# Side-chain substitutions in an antibody Fv modelled against the molybdopterin synthase sulfur carrier subunit

The starting design was an antibody Fv placed against the molybdopterin synthase sulfur carrier subunit, covering its C-terminal tail and the adjacent strands.

Target: MSGTVNVKILFFAKAREIFGKSVDYLEVETPITHKNLLEIIVNHYSLNQLRNQIILSINQDFLEPGDQILTLKPGDELAVIPPLSGG

Starting design: VH: EVQLVESGGGLVQPGRSLRLSCAASGFTSSYSVDHWARQVPGKGLEWVSGIDVILKRIEYADSVKGRFAMSRDNAKNSLYLEMNSLRTEDTALYYCAKFYVTVKDGTEYIGGVWGQGTTVTVSS VL: DIQMTQSPSSLSASVGDRVTITCRASQSVSKELSWYQQKPGKAPKLLINSASTLQSGVPPWFSGSGSGTDFTLTISSLQPEDFATYYCQQYESAPWTFGQGTKVEIK

All structures and binding effects described here were computed, not measured. The prefixes H: and L: mark the binder's heavy and light chains, each numbered sequentially; target residues have no prefix.

H:Y31, H:V33, H:F99, H:V101, H:I110 and L:W96 surrounded L84 in the tail. In CDR-H2, H:I54 and H:L55 lay against I55, and H:K56 formed a salt bridge with E64. CDR-H3 reached F12 through H:V103 and H:E108. Each step modified the reference, the best design up to that point.

## Step 1: H:I54S/L:Y91R

For H:I54S/L:Y91R, predicted binding was much weaker. H:I54 had packed against I55 and E64, while L:Y91 in CDR-L3 had grazed L84 and S85. The variant could not be placed with confidence, so its contacts offered no explanation.

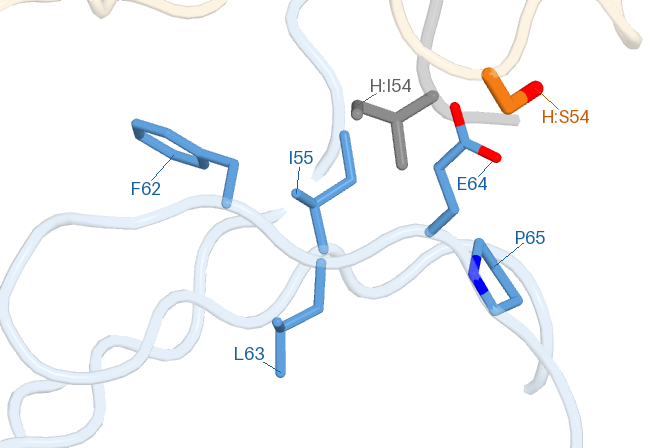
H:I54S, overlaid on the earlier pose near I55, F62 and E64, with the old side chain gray, the new one orange and target residues blue. The close-ups each come from a single predicted structure, whose polar contacts are dashed; the description keeps to bonds found in a majority of the models.

## Step 2: H:G106E/H:E108L

With H:G106E/H:E108L, the Fv bound better in the model and became the reference. In CDR-H3, H:G106 had only brushed L10 and F12. Glutamate packed on L10 and formed a salt bridge with K8, although it approached the like-charged E77. Leucine at H:108 kept the F12 contact and added I81, plausibly suiting this nonpolar patch better than a carboxylate. Either substitution could have supplied the gain.

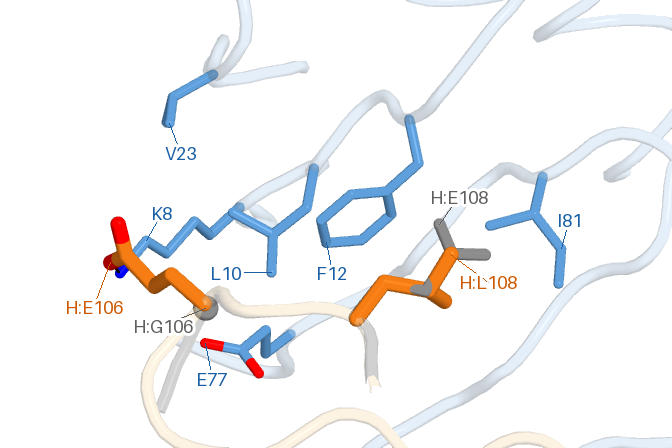
H:G106E/H:E108L with K8, L10, F12, E77 and I81.

## Step 3: H:F99L/L:W96N

Once the Fv acquired H:F99L/L:W96N, the complex was predicted to be about as stable as before, and the reference stood. Leucine at H:99 packed on L84 as phenylalanine had. Asparagine at L:96 gave up the tryptophan's contact with S85, suggesting that neither aromatic ring was essential.

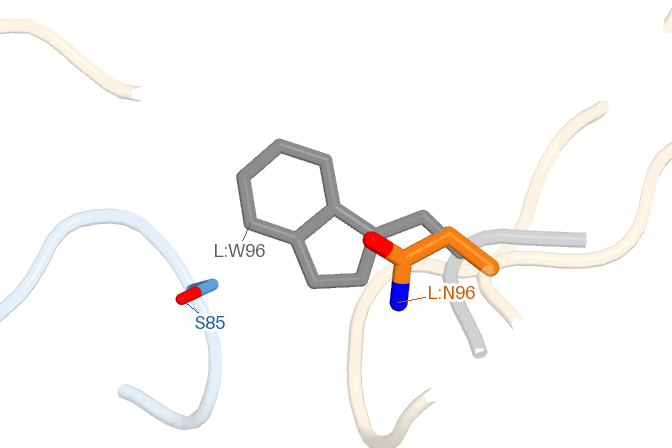
L:W96N beside S85.

## Step 4: H:V101A

H:V101A appeared beneficial to predicted binding and was carried forward. Alanine still touched F62 and L84 from CDR-H3. Elsewhere, H:I110 left L84, but H:V33 gained contact with S85, and hydrogen bonds formed from H:S30 to D61 and from H:D52 to S85. The smaller side chain may have let neighbouring loops settle against the target.

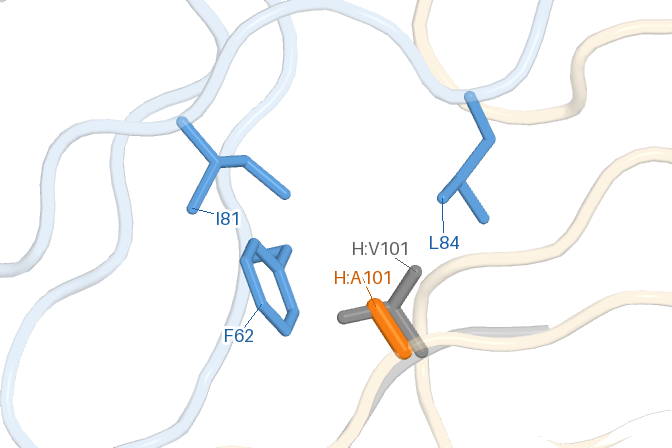
H:V101A with F62, I81 and L84.

## Step 5: H:S30Y/L:E92A

For H:S30Y/L:E92A, computed binding was weaker, and the pair was dropped. H:S30 in CDR-H1 had hydrogen-bonded to D61 and the F62 backbone, whereas the bulkier tyrosine only skimmed F62. Alanine at L:92 preserved the backbone hydrogen bond to G87, making the serine's loss the likelier cause.

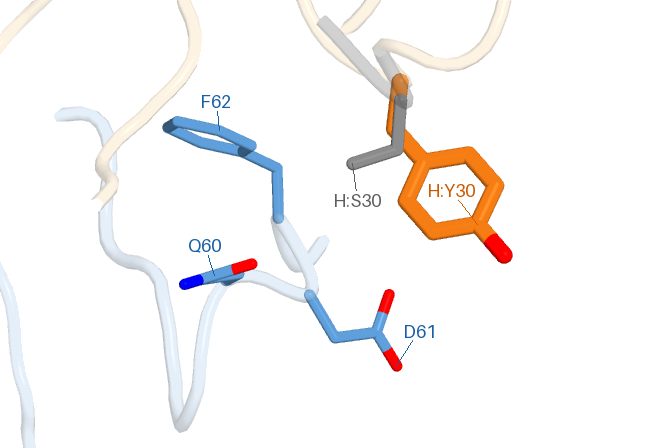
H:S30Y near Q60, D61 and F62.

## Step 6: H:D52N/H:R57Q

With H:D52N/H:R57Q, the Fv bound worse in the model, so the reference remained. Both original CDR-H2 residues had hydrogen-bonded to S85, and H:R57 also to the G86 backbone. The neutral amides made none of these bonds and merely brushed I55 and N52, respectively, which probably loosened the hold on the tail.

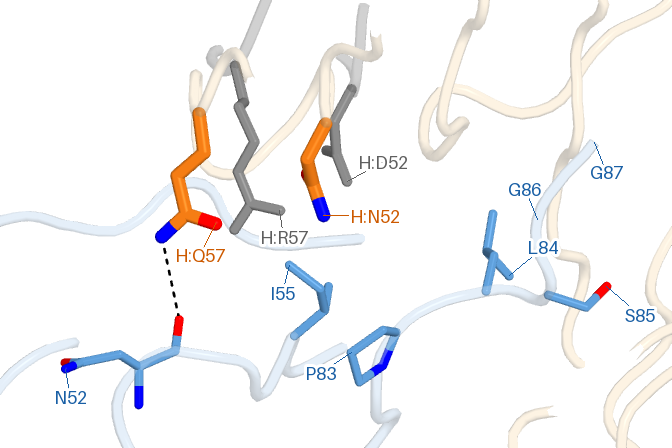
H:D52N/H:R57Q with N52, I55, S85 and G86.

## Step 7: H:L108G/L:Y91S

After H:L108G/L:Y91S, the predicted complex was far less stable, and the variant was discarded. Glycine removed the packing on F12 and I81, and the pose shifted. New hydrogen bonds, from the H:G108 backbone to R16 and from L:S91 to the G86 backbone, apparently failed to compensate for that packing and for the bonds lost by H:S30 and H:Y31.

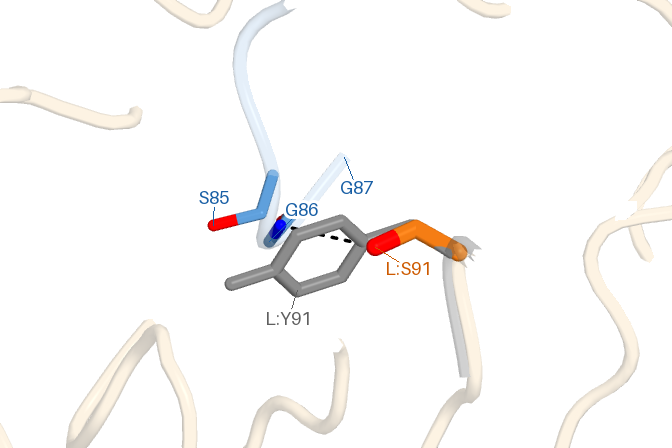
L:Y91S near S85, G86 and G87, with the old binder overlaid on the new pose.

## Step 8: H:D52R

H:D52R appeared strongly detrimental to predicted binding and was not kept. Arginine only grazed S85 and G87, losing the aspartate's hydrogen bond, and H:R57 lost its own bond to S85. A long, positive side chain seemed a poor replacement for a short hydrogen-bond acceptor here.

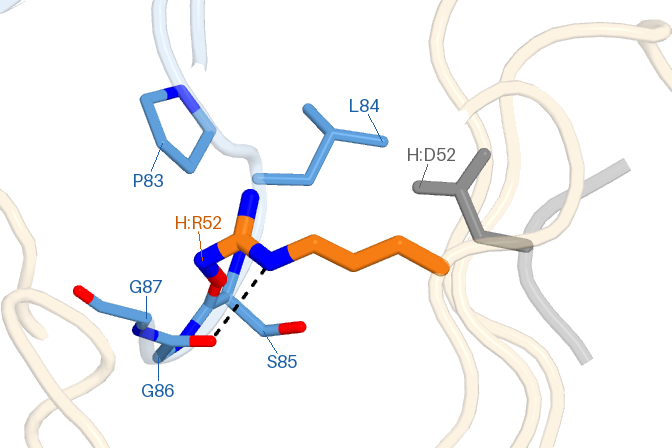
H:D52R beside the tail from P83 to G87.

## Step 9: H:D52S/H:I54N

For H:D52S/H:I54N, modelled binding fell sharply, leaving the reference unchanged. Serine at H:52 made no lasting contact with S85 or any other target residue. H:I54 had spanned I55, F62, L63 and E64, but the polar asparagine retained only I55. Both losses could have contributed.

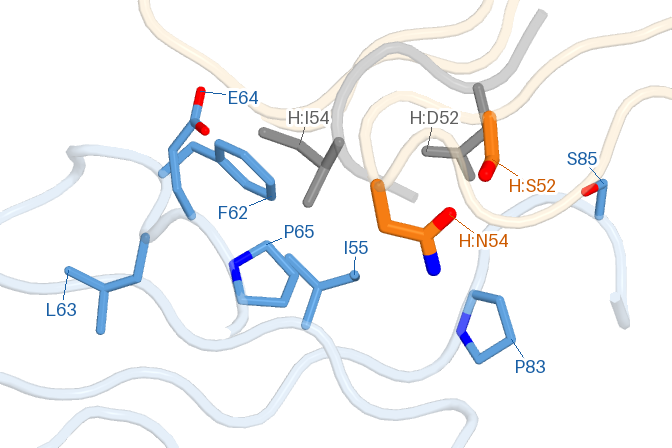
H:D52S/H:I54N with I55, F62, L63, E64 and S85.

## Step 10: H:D52V/L:Y91I

With H:D52V/L:Y91I, the Fv was predicted to bind worse, and the pair was set aside. Isoleucine at L:91 packed on S85 and made a backbone hydrogen bond with G86, while L:E92 gained a salt bridge with K14. However, valine at H:52 could not replace the aspartate's bond to S85, and H:S30 lost both its bonds. These losses presumably outweighed the gains.

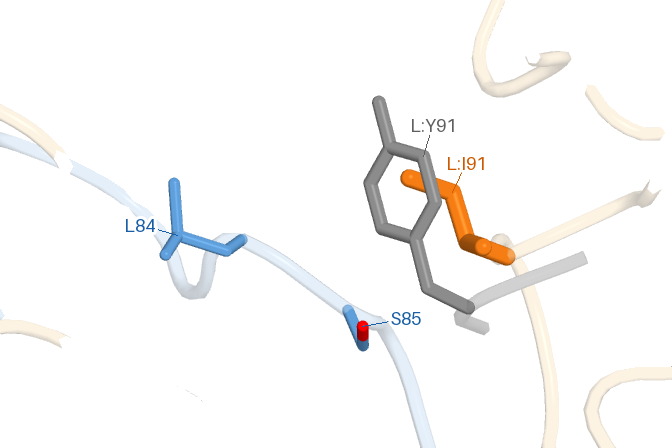
L:Y91I beside L84 and S85.

## Step 11: L:S30Y/L:E92D

Once the Fv carried L:S30Y/L:E92D, the computed complex was more stable, and this became the reference. L:S30 in CDR-L1 had made no persistent contact. Tyrosine reached a target helix, packing against K14 and E17 and hydrogen-bonding to E17. Aspartate at L:92 simply kept the backbone bond to G87, so the tyrosine was the more plausible contributor, although it was not tested alone.

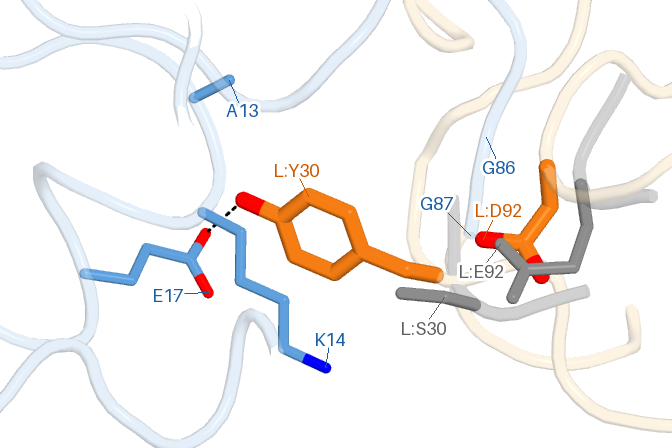
L:S30Y/L:E92D with K14, E17 and G87.

## Step 12: H:Y100N

H:Y100N appeared highly detrimental to computed binding and was rejected. Both residues made only marginal contact with L84, so direct contacts did not explain the result. H:S30 lost its hydrogen bonds and H:Y31 left I81, hinting that the tyrosine supported the arrangement of the loops.

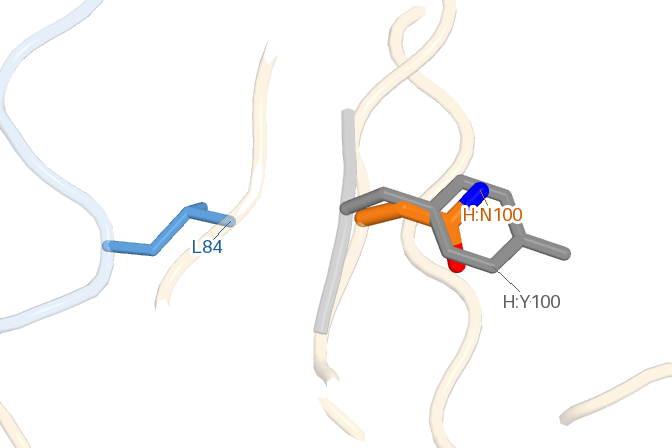
H:Y100N near L84.

## Step 13: H:F99V/H:L108I

For H:F99V/H:L108I, predicted binding was weaker, and the reference held. Isoleucine at H:108 still packed on F12 and I81, but valine at H:99 scarcely reached L84. Since leucine had maintained that contact in step 3, valine was perhaps too short.

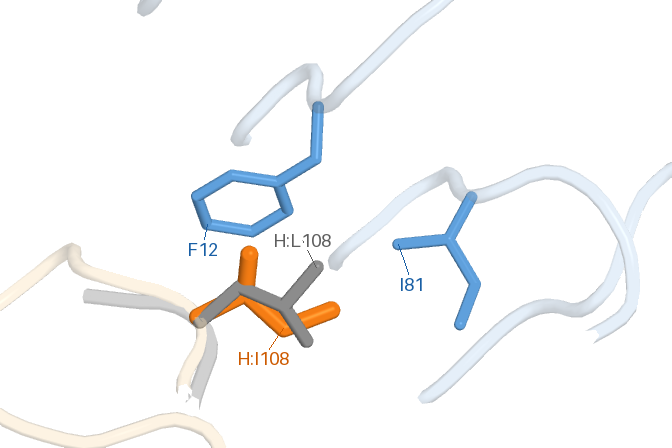
H:L108I against F12 and I81.

## Step 14: H:I54K/L:Y30W

With H:I54K/L:Y30W, the Fv bound far worse in the model, and neither substitution was retained. Lysine gained a hydrogen bond to the F62 backbone, but lost L63 and brought charge to a largely nonpolar patch. Tryptophan kept K14 and E17 and added I18, but lacked the tyrosine's hydrogen bond to E17. Their separate effects were unresolved.

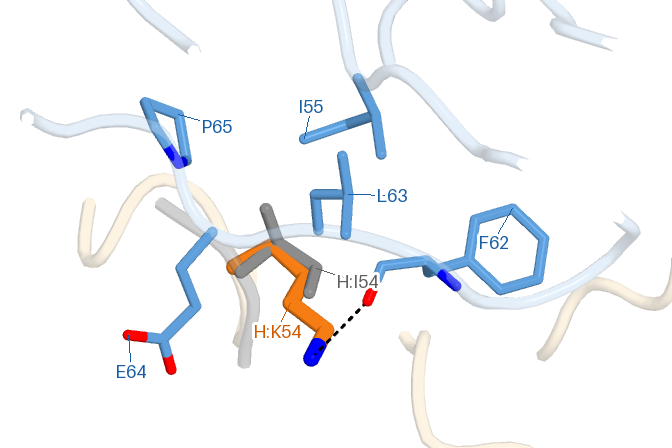
H:I54K with I55, F62, L63 and E64.

## Step 15: L:W96V

After L:W96V, the modelled complex was about as stable as before, and the reference was kept. Valine only brushed L84 and S85, where tryptophan had packed on S85. Gains elsewhere, including L:Y91 against L84 and a hydrogen bond from L:E32 to the K14 backbone, may have offset contacts lost by H:A101 and H:S30.

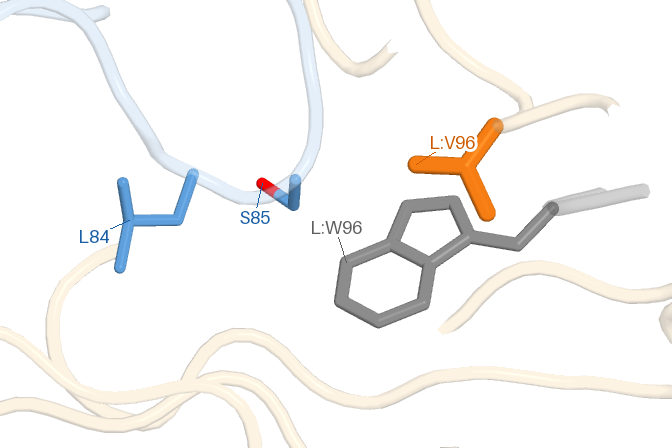
L:W96V near L84 and S85.

## Step 16: H:Y31R/H:K56L

H:Y31R/H:K56L appeared very harmful to predicted binding and was discarded. Arginine at H:31 still touched I55, F62 and L84, but lost I81 and the hydrogen bond to the L84 backbone. Leucine at H:56 abolished the salt bridge with E64. Placing charge among hydrophobic residues and removing an ion pair could each have been costly.

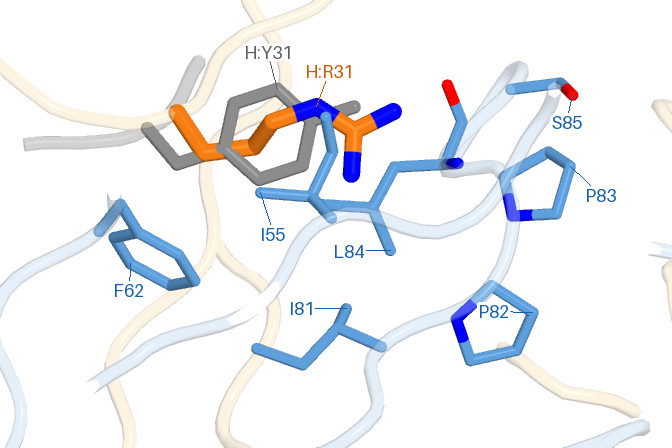
H:Y31R among I55, F62, I81 and L84.

## Step 17: H:D52N/L:Y91V

For H:D52N/L:Y91V, computed binding was weaker, and the reference stayed. Valine at L:91 packed on S85, and H:R57 found new backbone partners in N52 and G87. As in step 6, however, asparagine at H:52 failed to bond to S85, suggesting that the charged carboxylate mattered as well as the side chain's shape.

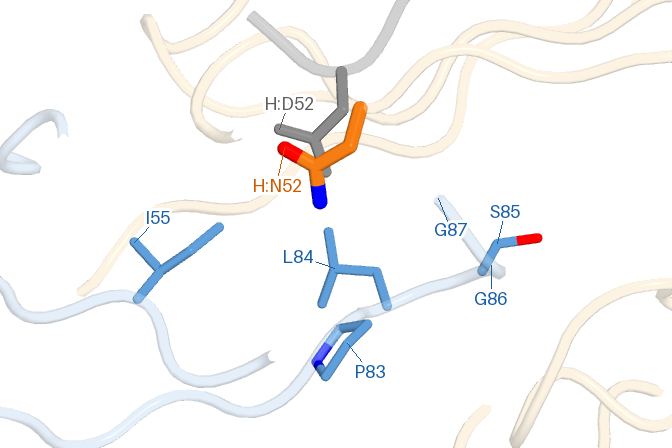
H:D52N near I55, S85 and G87.

## The resulting design

The best design was the reference from step 11, carrying H:V101A/H:G106E/H:E108L/L:S30Y/L:E92D. It had a confidently modelled interface and was predicted to bind far better than the start.

Final design: VH: EVQLVESGGGLVQPGRSLRLSCAASGFTSSYSVDHWARQVPGKGLEWVSGIDVILKRIEYADSVKGRFAMSRDNAKNSLYLEMNSLRTEDTALYYCAKFYATVKDETLYIGGVWGQGTTVTVSS VL: DIQMTQSPSSLSASVGDRVTITCRASQSVYKELSWYQQKPGKAPKLLINSASTLQSGVPPWFSGSGSGTDFTLTISSLQPEDFATYYCQQYDSAPWTFGQGTKVEIK

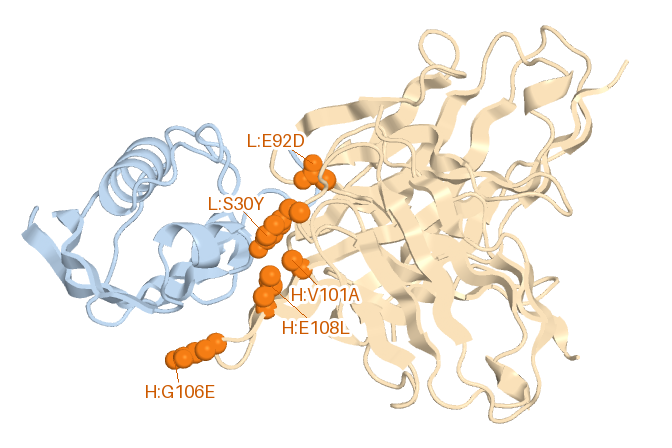
The final complex, with the target pale blue, the binder pale orange and side chains that differ from the start as orange spheres.

## What the predictions favored

The predictions favored nonpolar cover over I55, F62, I81, L84 and F12: tyrosine at H:31, isoleucine at H:54, phenylalanine or leucine at H:99, and leucine at H:108. Small alanine did better than valine at H:101, while H:Y100 seemed to matter indirectly.

Around this core, the preferred design placed specific polar partners: H:D52 at S85, H:S30 at D61, H:R57 at the G86 backbone, H:K56 at E64, H:E106 at K8 and L:Y30 at E17. L:96 tolerated smaller residues, and L:92 bonded through its backbone with each side chain tried.

The models argued against replacing H:D52 or H:Y100, putting polar or charged residues at H:31 or H:54, and shortening the side chains that covered F12 or, at H:99, L84. Every variant altering L:Y91 also fared worse. Most of these preferences came from paired substitutions; only those at H:52, H:100, H:101 and L:96 had support from single changes.